Antibody Fv design against a Halobacteriales restriction endonuclease

The target is a restriction endonuclease from Halobacteriales: MDVVGHADEHFVAVELEWRRADPVNNTAKLLYYVDEGELDDYDRISVFQVFTGYYDLASGGISSKREIAEFVGDVAADSFSQVSFSPVTFGLEPPKRGGEWPEEWEAVAEETVEKIVRRV

We start from this Fv, its heavy (HC) and light (LC) chains each numbered sequentially: VH: QVQLLESGGGLVQPGGSLRLSCAASGFSIIDINMSWVRQAPGKGLEWVSGINANGDKTYYADSVKGRFTISRDNSKNTLYLQMNSLRAEDTAVYYCARLPPQKGKRKVSYYWGQGTLVTVSS VL: QSVLTQPPSASGTPGQRVTISCSGSSSNIGKYGVSWYQQLPGTAPKLLIYKNNQRPSGVPDRFSGSKSGTSASLAISGLQSEDEADYYCSAREGSNYIYVFGGGTKLTVL

Predicted complex (target, then binder):
Amino acid sequence: MDVVGHADEHFVAVELEWRRADPVNNTAKLLYYVDEGELDDYDRISVFQVFTGYYDLASGGISSKREIAEFVGDVAADSFSQVSFSPVTFGLEPPKRGGEWPEEWEAVAEETVEKIVRRV
Amino acid sequence: QVQLLESGGGLVQPGGSLRLSCAASGFSIIDINMSWVRQAPGKGLEWVSGINANGDKTYYADSVKGRFTISRDNSKNTLYLQMNSLRAEDTAVYYCARLPPQKGKRKVSYYWGQGTLVTVSS
Amino acid sequence: QSVLTQPPSASGTPGQRVTISCSGSSSNIGKYGVSWYQQLPGTAPKLLIYKNNQRPSGVPDRFSGSKSGTSASLAISGLQSEDEADYYCSAREGSNYIYVFGGGTKLTVL
């Protein structure tokens, strides 16, 4: 979990996928905890998986890494009554090591947060 | 004061319908799972139905599947049980409840109503 | 078949310790845990124990619970006449929001 919050009976997790080779692995770990009952004391679990432009294809569409992660998230939401799973696009690609973020990153970050808050 | 209050029980003929309501006060149901549990006269407790916090997943005991429908209206802080095609064996006190978690480390509130009697008799 | 099994009755004398068993399966008690309810005549059930051994506020510490494998036990020490009631175990069944109850144990205080 990269960011975690809760209010009463609602557990919210935000998973940030900057350049991860296997983003489905974070989902699998969360599902293991849910299946083990570690979050049984929350009736509602909302998971937001935030994908950067790293997962966007130059030809349009999204990478297979993201497609597989979203598929696993959909199966999780169908299989666990307390789980919802939402992919969220962070509309900028992270810079390579030592690079700087594009100037508009604050506006994109604010837009991304608004997408999450609207769904919570 | 925290309370679950059931209403809508009464006498109904076999094959009839009845709608139970459960009004919550002193807390919000918006983020919690809710259940209906019944108890026939002189018998034990039987879990009947459940609905998740989002309201998009509903679950039923085999004895009531296809006849009962659980729903919630979060704006009215109220849980419902629509009971159709009632049978004599559905005669019971019906409780709405938030059943406690079986695992986890957090303290969690739990609630039971006082019950409403449904009698299915000719 | 995930049926929670309890003895139909139990008895004890004031001051003694009594235990009530609950037998389940790997898909309920074995995976998640157990809750216990007390039901006094003519009243709604009252939660005594949840998460195997946790007492909600207001439940005396003479009530205790335990779990071993797929089985659970409720213990009542220092038995009192007001403990005469029906006792039910309950557990979550599977990964969805589904619950099962035991058949109940009628406790008599002699």

Every structure and outcome here is a computed prediction, with no measurement of binding behind it.

1. We begin with HC Tyr59His, which performs about level in silico with the starting design, our reference. Neither version can be placed reliably on the target, so there are no contacts to compare. The tyrosine stays.

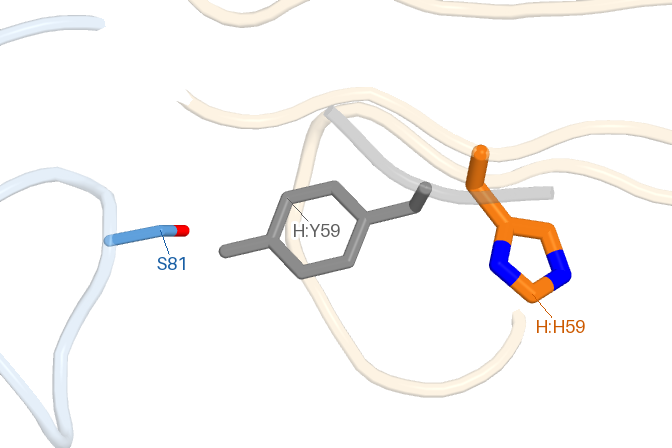
HC Tyr59His beside target Ser81, with the old side chain in gray, the new one in orange and the target in blue. In every panel, a dashed line is a polar contact in that particular model; a bond that most other predictions lack is treated as absent in the text.

2. HC Asn33Arg outperforms the reference by a wide margin and takes its place. We now have a credible modelled complex, in which this CDR-H1 arginine forms salt bridges with Asp40 and Asp43 in a target loop. It also hydrogen-bonds to the Asp40 backbone, while its own backbone bonds to Asp43. A long, positive side chain probably suits these carboxylates better than a short, neutral amide.

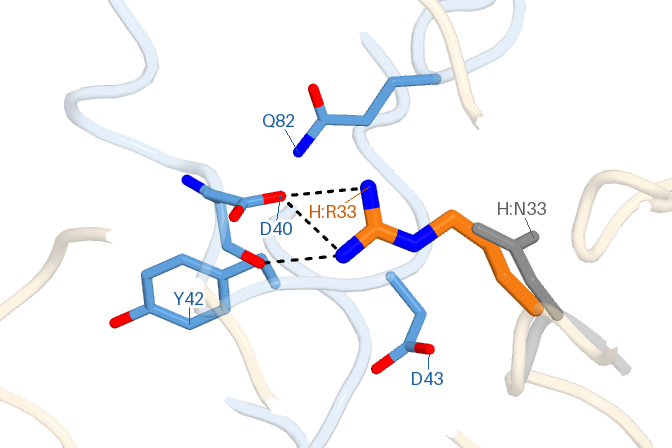
HC Asn33Arg with target Asp40, Tyr42, Asp43 and Gln82.

3. Next door, HC Ile32Lys roughly matches the reference. The isoleucine rests against target Glu9; lysine keeps that contact and adds a salt bridge, while HC Ala53 comes to lie against target Asp43. The cost of stripping water from the charges may offset the new pairing. We keep isoleucine.

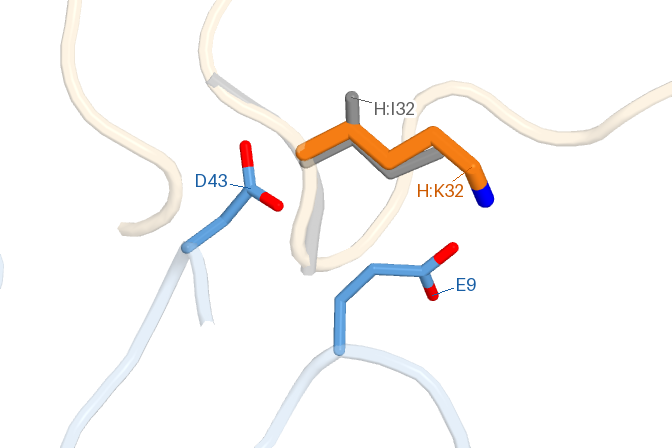
HC Ile32Lys near target Glu9 and Asp43.

4. With HC Asp31Ser/Tyr59Gly/Gly104Ser, the design underperforms badly and is dropped. In the reference, HC Asp31 lies against target His10 and pairs with target Arg44, HC Tyr59 leans on target Ser81, and HC Gly104 grazes target Glu38 and Asp41. The variant has no dependable placement. Losing a charge pair or an aromatic surface could be responsible, but we cannot separate the substitutions.

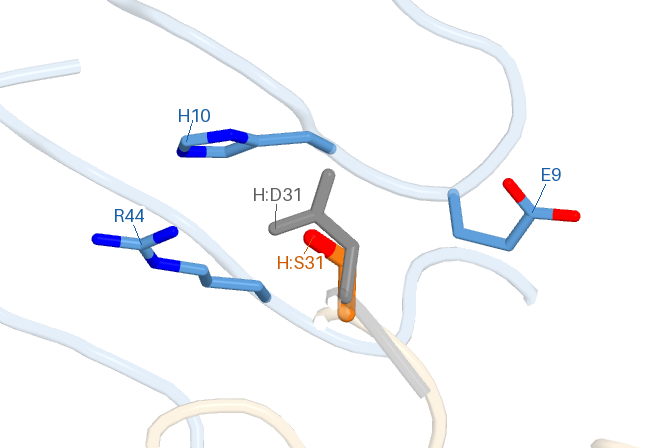
HC Asp31Ser, overlaid on the reference pose, with target Glu9, His10 and Arg44.

5. HC Pro101Ser, in CDR-H3, underperforms in silico. Proline sits against target Asp40 and Asp41; serine still meets the first and hydrogen-bonds to the second. Some contacts appear elsewhere, but LC Lys31 loses its salt bridge to target Glu36, and LC Tyr32 no longer rests on that glutamate. Perhaps the rigid ring helps set how the Fv sits. Proline is retained.

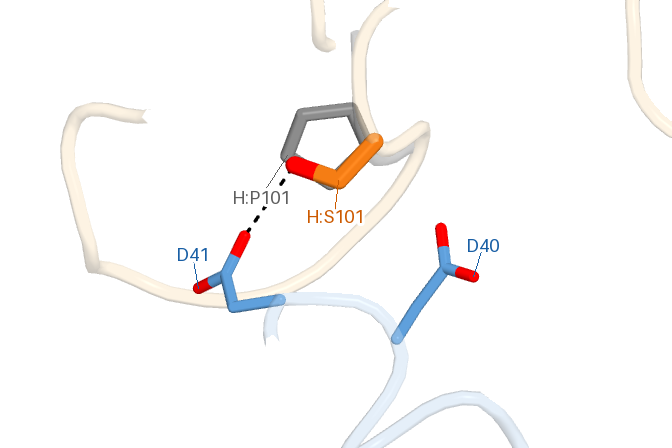
HC Pro101Ser alongside target Asp40 and Asp41.

6. This round brings HC Asp31Ser/Tyr59Phe/Lys103Ile, which heavily underperforms, leaving the reference unchanged. No convincing complex emerges. HC Lys103 ordinarily pairs with target Glu38, lies over Gly37 and hydrogen-bonds to the Glu36 backbone, and an isoleucine side chain can supply neither polar interaction. The salt bridge from HC Asp31 to target Arg44 goes too, so the cause remains open.

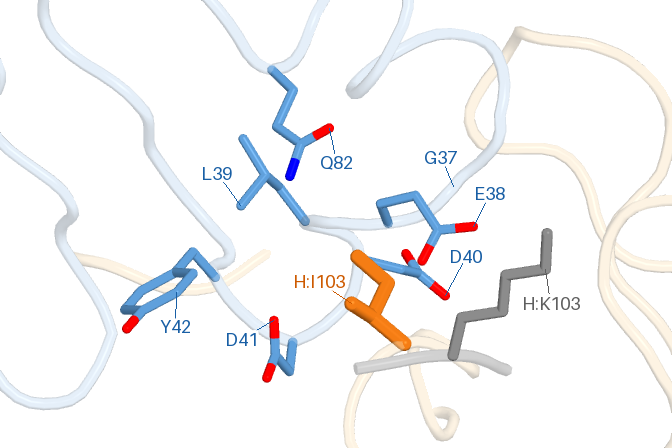
HC Lys103Ile, overlaid on the reference pose, with target Gly37 through Tyr42 and Gln82.

7. Combining HC Ile32Lys with LC Gly94Arg/Ser95Tyr outperforms the reference, and all three carry forward. HC Lys32 again pairs with target Glu9. In CDR-L3, LC Arg94 forms a salt bridge to Asp35 on a target helix, where glycine had no lasting contact. LC Tyr95 only brushes target Asp35, Ser79 and Phe80, whereas serine sat against Phe80. Elsewhere, HC Arg33 and HC Lys57 lose salt bridges to target Asp40 and Asp78, respectively. Since the lysine alone was neutral, the gain probably involves the LC substitutions.

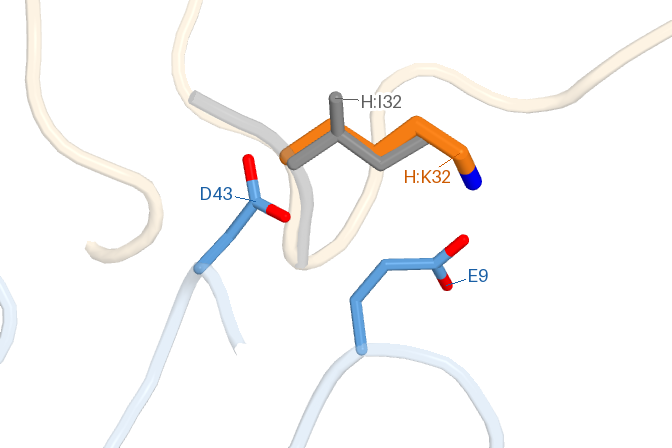
HC Ile32Lys with target Glu9 and Asp43.

8. HC Arg33His/Lys103Arg plus LC Asn96His underperforms the new reference and is set aside. HC His33, shorter and mostly uncharged, offers target Asp43 a hydrogen bond in place of a salt bridge and misses the Asp40 backbone. At HC position 103, arginine pairs with target Asp40 where lysine paired with Glu38. LC His96 turns glancing contacts into packing on target Ser79 and a hydrogen bond to Ser81, apparently too little to compensate.

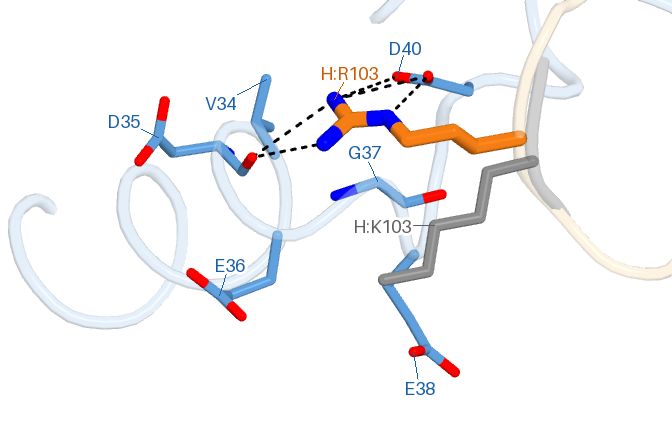
HC Lys103Arg among target Val34 through Glu38 and Asp40.

9. For HC Asp31Tyr/Tyr59Leu/Lys105Arg, the underperformance is large, and the reference stands. The model cannot settle on a complex. Previously HC Asp31 paired with target Arg44, HC Tyr59 rested on target Ser81, and the HC Lys105 backbone bonded to target Asp41. As in rounds 4 and 6, HC positions 31 and 59 change together, which casts suspicion on both without isolating either.

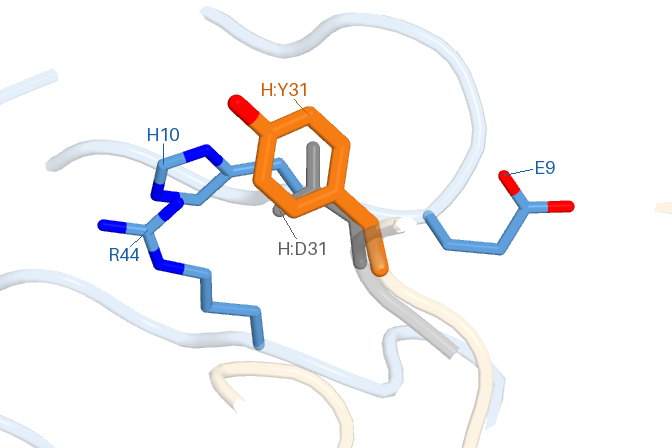
HC Asp31Tyr, overlaid on the reference pose, near target Glu9, His10 and Arg44.

10. LC Tyr97Phe comes out about even in silico and is not adopted. Removing the hydroxyl costs a hydrogen bond to target Asp40, but the ring stays against that residue and also meets target Gln82. The hydroxyl therefore looks dispensable.

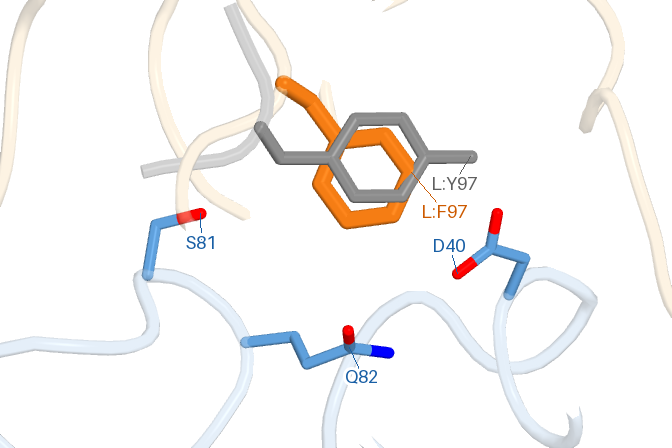
LC Tyr97Phe beside target Asp40, Ser81 and Gln82.

11. On its own, HC Gly104Asn underperforms severely, so glycine stays. Glycine skims target Gly37, Glu38 and Asp41, while asparagine presses against Asp41 without a hydrogen bond. Farther away, the salt bridge from HC Arg98 to target Glu9 disappears, as does the hydrogen bond from LC Tyr97 to target Asp40. This particular side chain may shift CDR-H3 while giving no polar contact in return.

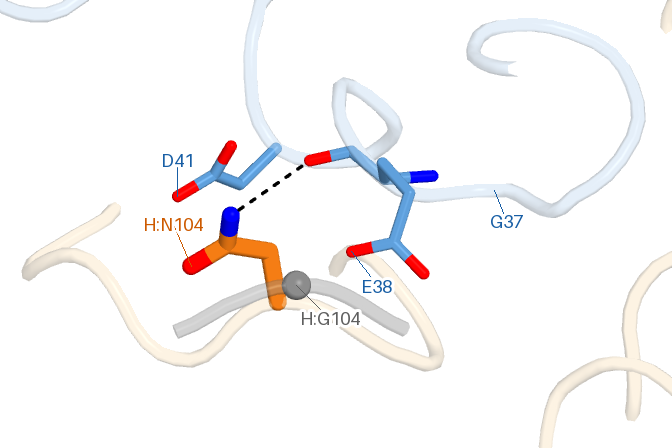
HC Gly104Asn with target Gly37, Glu38 and Asp41.

12. HC Arg33Asn together with LC Arg94Lys/Tyr95Phe underperforms and is discarded. HC Asn33 keeps its packing and backbone hydrogen bond with target Asp43, but lacks the salt bridge and the bond to the Asp40 backbone. LC Lys94 scarcely reaches target Asp35, which arginine had paired with. LC Phe95 actually sits closer, against target Phe80 and bonded backbone to backbone with Ser81, yet the lost charge pairs seem to count for more.

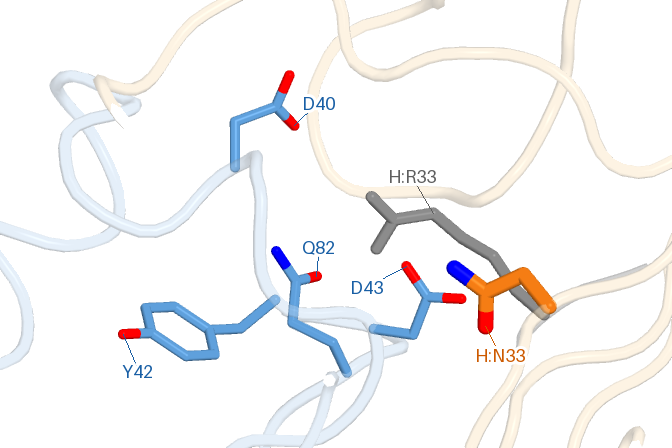
HC Arg33Asn near target Asp40, Tyr42, Asp43 and Gln82.

13. When we take HC Arg98Lys with LC Lys31Gln/Arg94Lys, the design underperforms in silico, and the reference holds. Both new lysines preserve the arginines' salt bridges, HC Lys98 to target Glu9 and Asp43, and LC Lys94 to target Asp35. LC Gln31, however, trades salt bridges with target Asp35 and Glu36 for a hydrogen bond to the Asp35 backbone. That lost charge is a plausible cause, though it is not tested alone.

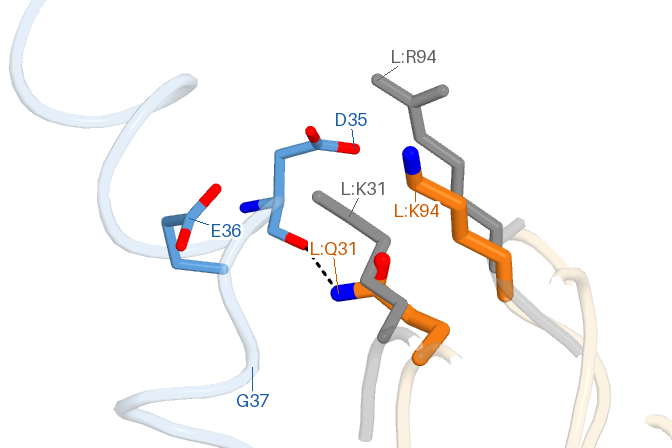
LC Lys31Gln/Arg94Lys with target Asp35, Glu36 and Gly37.

14. HC Lys32Tyr with LC Lys31Phe/Arg92Lys underperforms and is left behind. LC Lys92 maintains the pairing with target Asp40. The aromatic rings find surfaces to rest on, HC Tyr32 on target Glu9 and Asp43 and LC Phe31 on target Glu36, but the former lysines' salt bridges to Glu9, Asp35 and Glu36 are gone. Packing appears a poor exchange for charge on so acidic a surface.

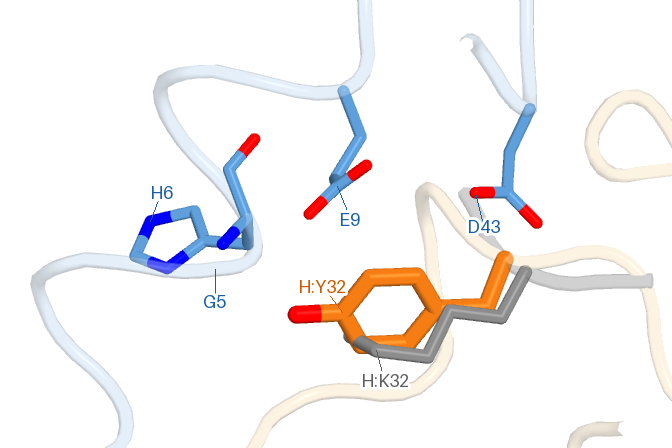
HC Lys32Tyr among target Gly5, His6, Glu9 and Asp43.

15. Substituting HC Arg33Tyr and LC Arg92Tyr/Arg94Met makes the design underperform drastically, and none is kept. In the reference these arginines pair with target Asp43, Asp40 and Asp35, respectively. Without them no trustworthy complex is predicted, suggesting that together they anchor the Fv.

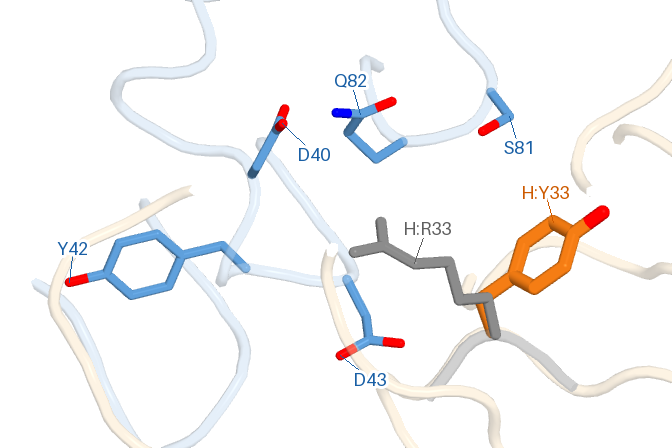
HC Arg33Tyr, overlaid on the reference pose, with target Asp40, Tyr42, Asp43, Ser81 and Gln82.

16. HC Gly104Thr with LC Asn96Thr/Tyr97Phe outperforms in silico and becomes the reference. HC Thr104 hydrogen-bonds to target Asp41, which neither glycine nor asparagine did, and neighbouring HC Lys105 gains a salt bridge to target Glu38. The LC Thr96 backbone bonds to target Ser81, which LC Asn96 only grazed. LC Phe97 gives up the hydrogen bond to target Asp40 and lies against Asp40 and Gln82. Because that substitution alone was neutral, one or both threonines probably contribute.

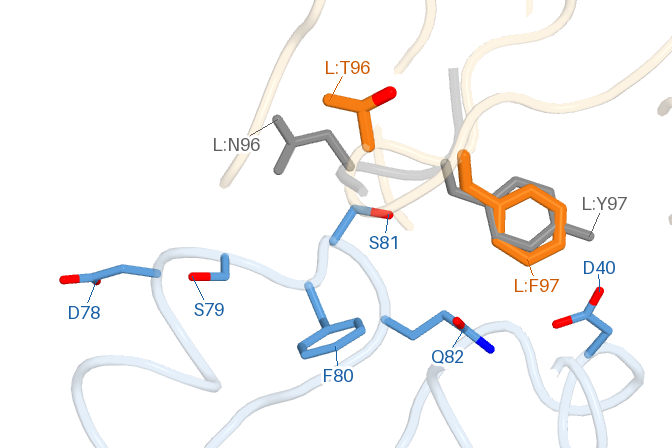
LC Asn96Thr/Tyr97Phe with target Asp40 and Asp78 through Gln82.

The best design overall comes from round 16 and carries HC Ile32Lys/Asn33Arg/Gly104Thr and LC Gly94Arg/Ser95Tyr/Asn96Thr/Tyr97Phe. It far outperforms the start in silico, although confidence in its predicted interface is only moderate.

Here is its sequence: VH: QVQLLESGGGLVQPGGSLRLSCAASGFSIIDKRMSWVRQAPGKGLEWVSGINANGDKTYYADSVKGRFTISRDNSKNTLYLQMNSLRAEDTAVYYCARLPPQKTKRKVSYYWGQGTLVTVSS VL: QSVLTQPPSASGTPGQRVTISCSGSSSNIGKYGVSWYQQLPGTAPKLLIYKNNQRPSGVPDRFSGSKSGTSASLAISGLQSEDEADYYCSARERYTFIYVFGGGTKLTVL

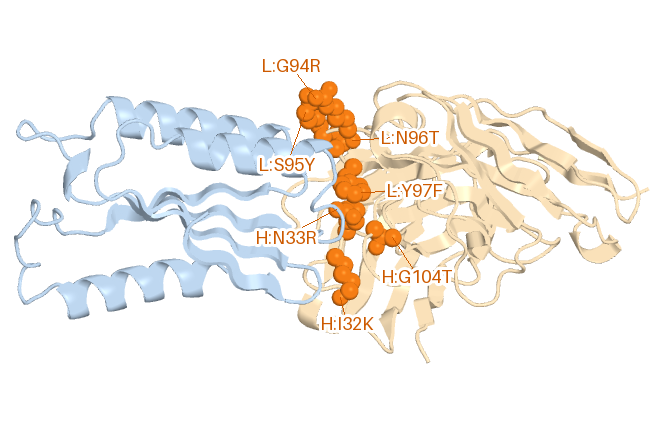
The whole final complex, with the target in pale blue, the binder in pale orange and side chains that differ from the start as orange spheres.

So what does this target want? Above all, the predictions favor positive charge facing its acidic stretch from Asp35 to Asp43. The clearest case is HC Arg33 against target Asp43. Around it, HC Arg98 pairs with target Glu9 and Asp43, HC Lys103 and Lys105 with target Glu38, LC Arg92 with target Asp40, LC Lys31 with target Asp35 and Glu36, and LC Arg94 with target Asp35. An extra salt bridge is no guarantee, as HC Lys32 alone shows.

The favored designs also keep an acid at HC position 31 for target Arg44, tyrosine at HC 59 against target Ser81, proline at HC 101 and an aromatic ring at LC 97. In the best, threonine at HC 104 bonds to target Asp41, and the backbone of LC 95 and 96 engages target Ser81.

The predictions argue against asparagine at HC 104, serine at HC 101 and replacing HC Asp31 and Tyr59 together. They also disfavor exchanging the interface's lysines and arginines for neutral or hydrophobic side chains, though most of that evidence comes from combined substitutions.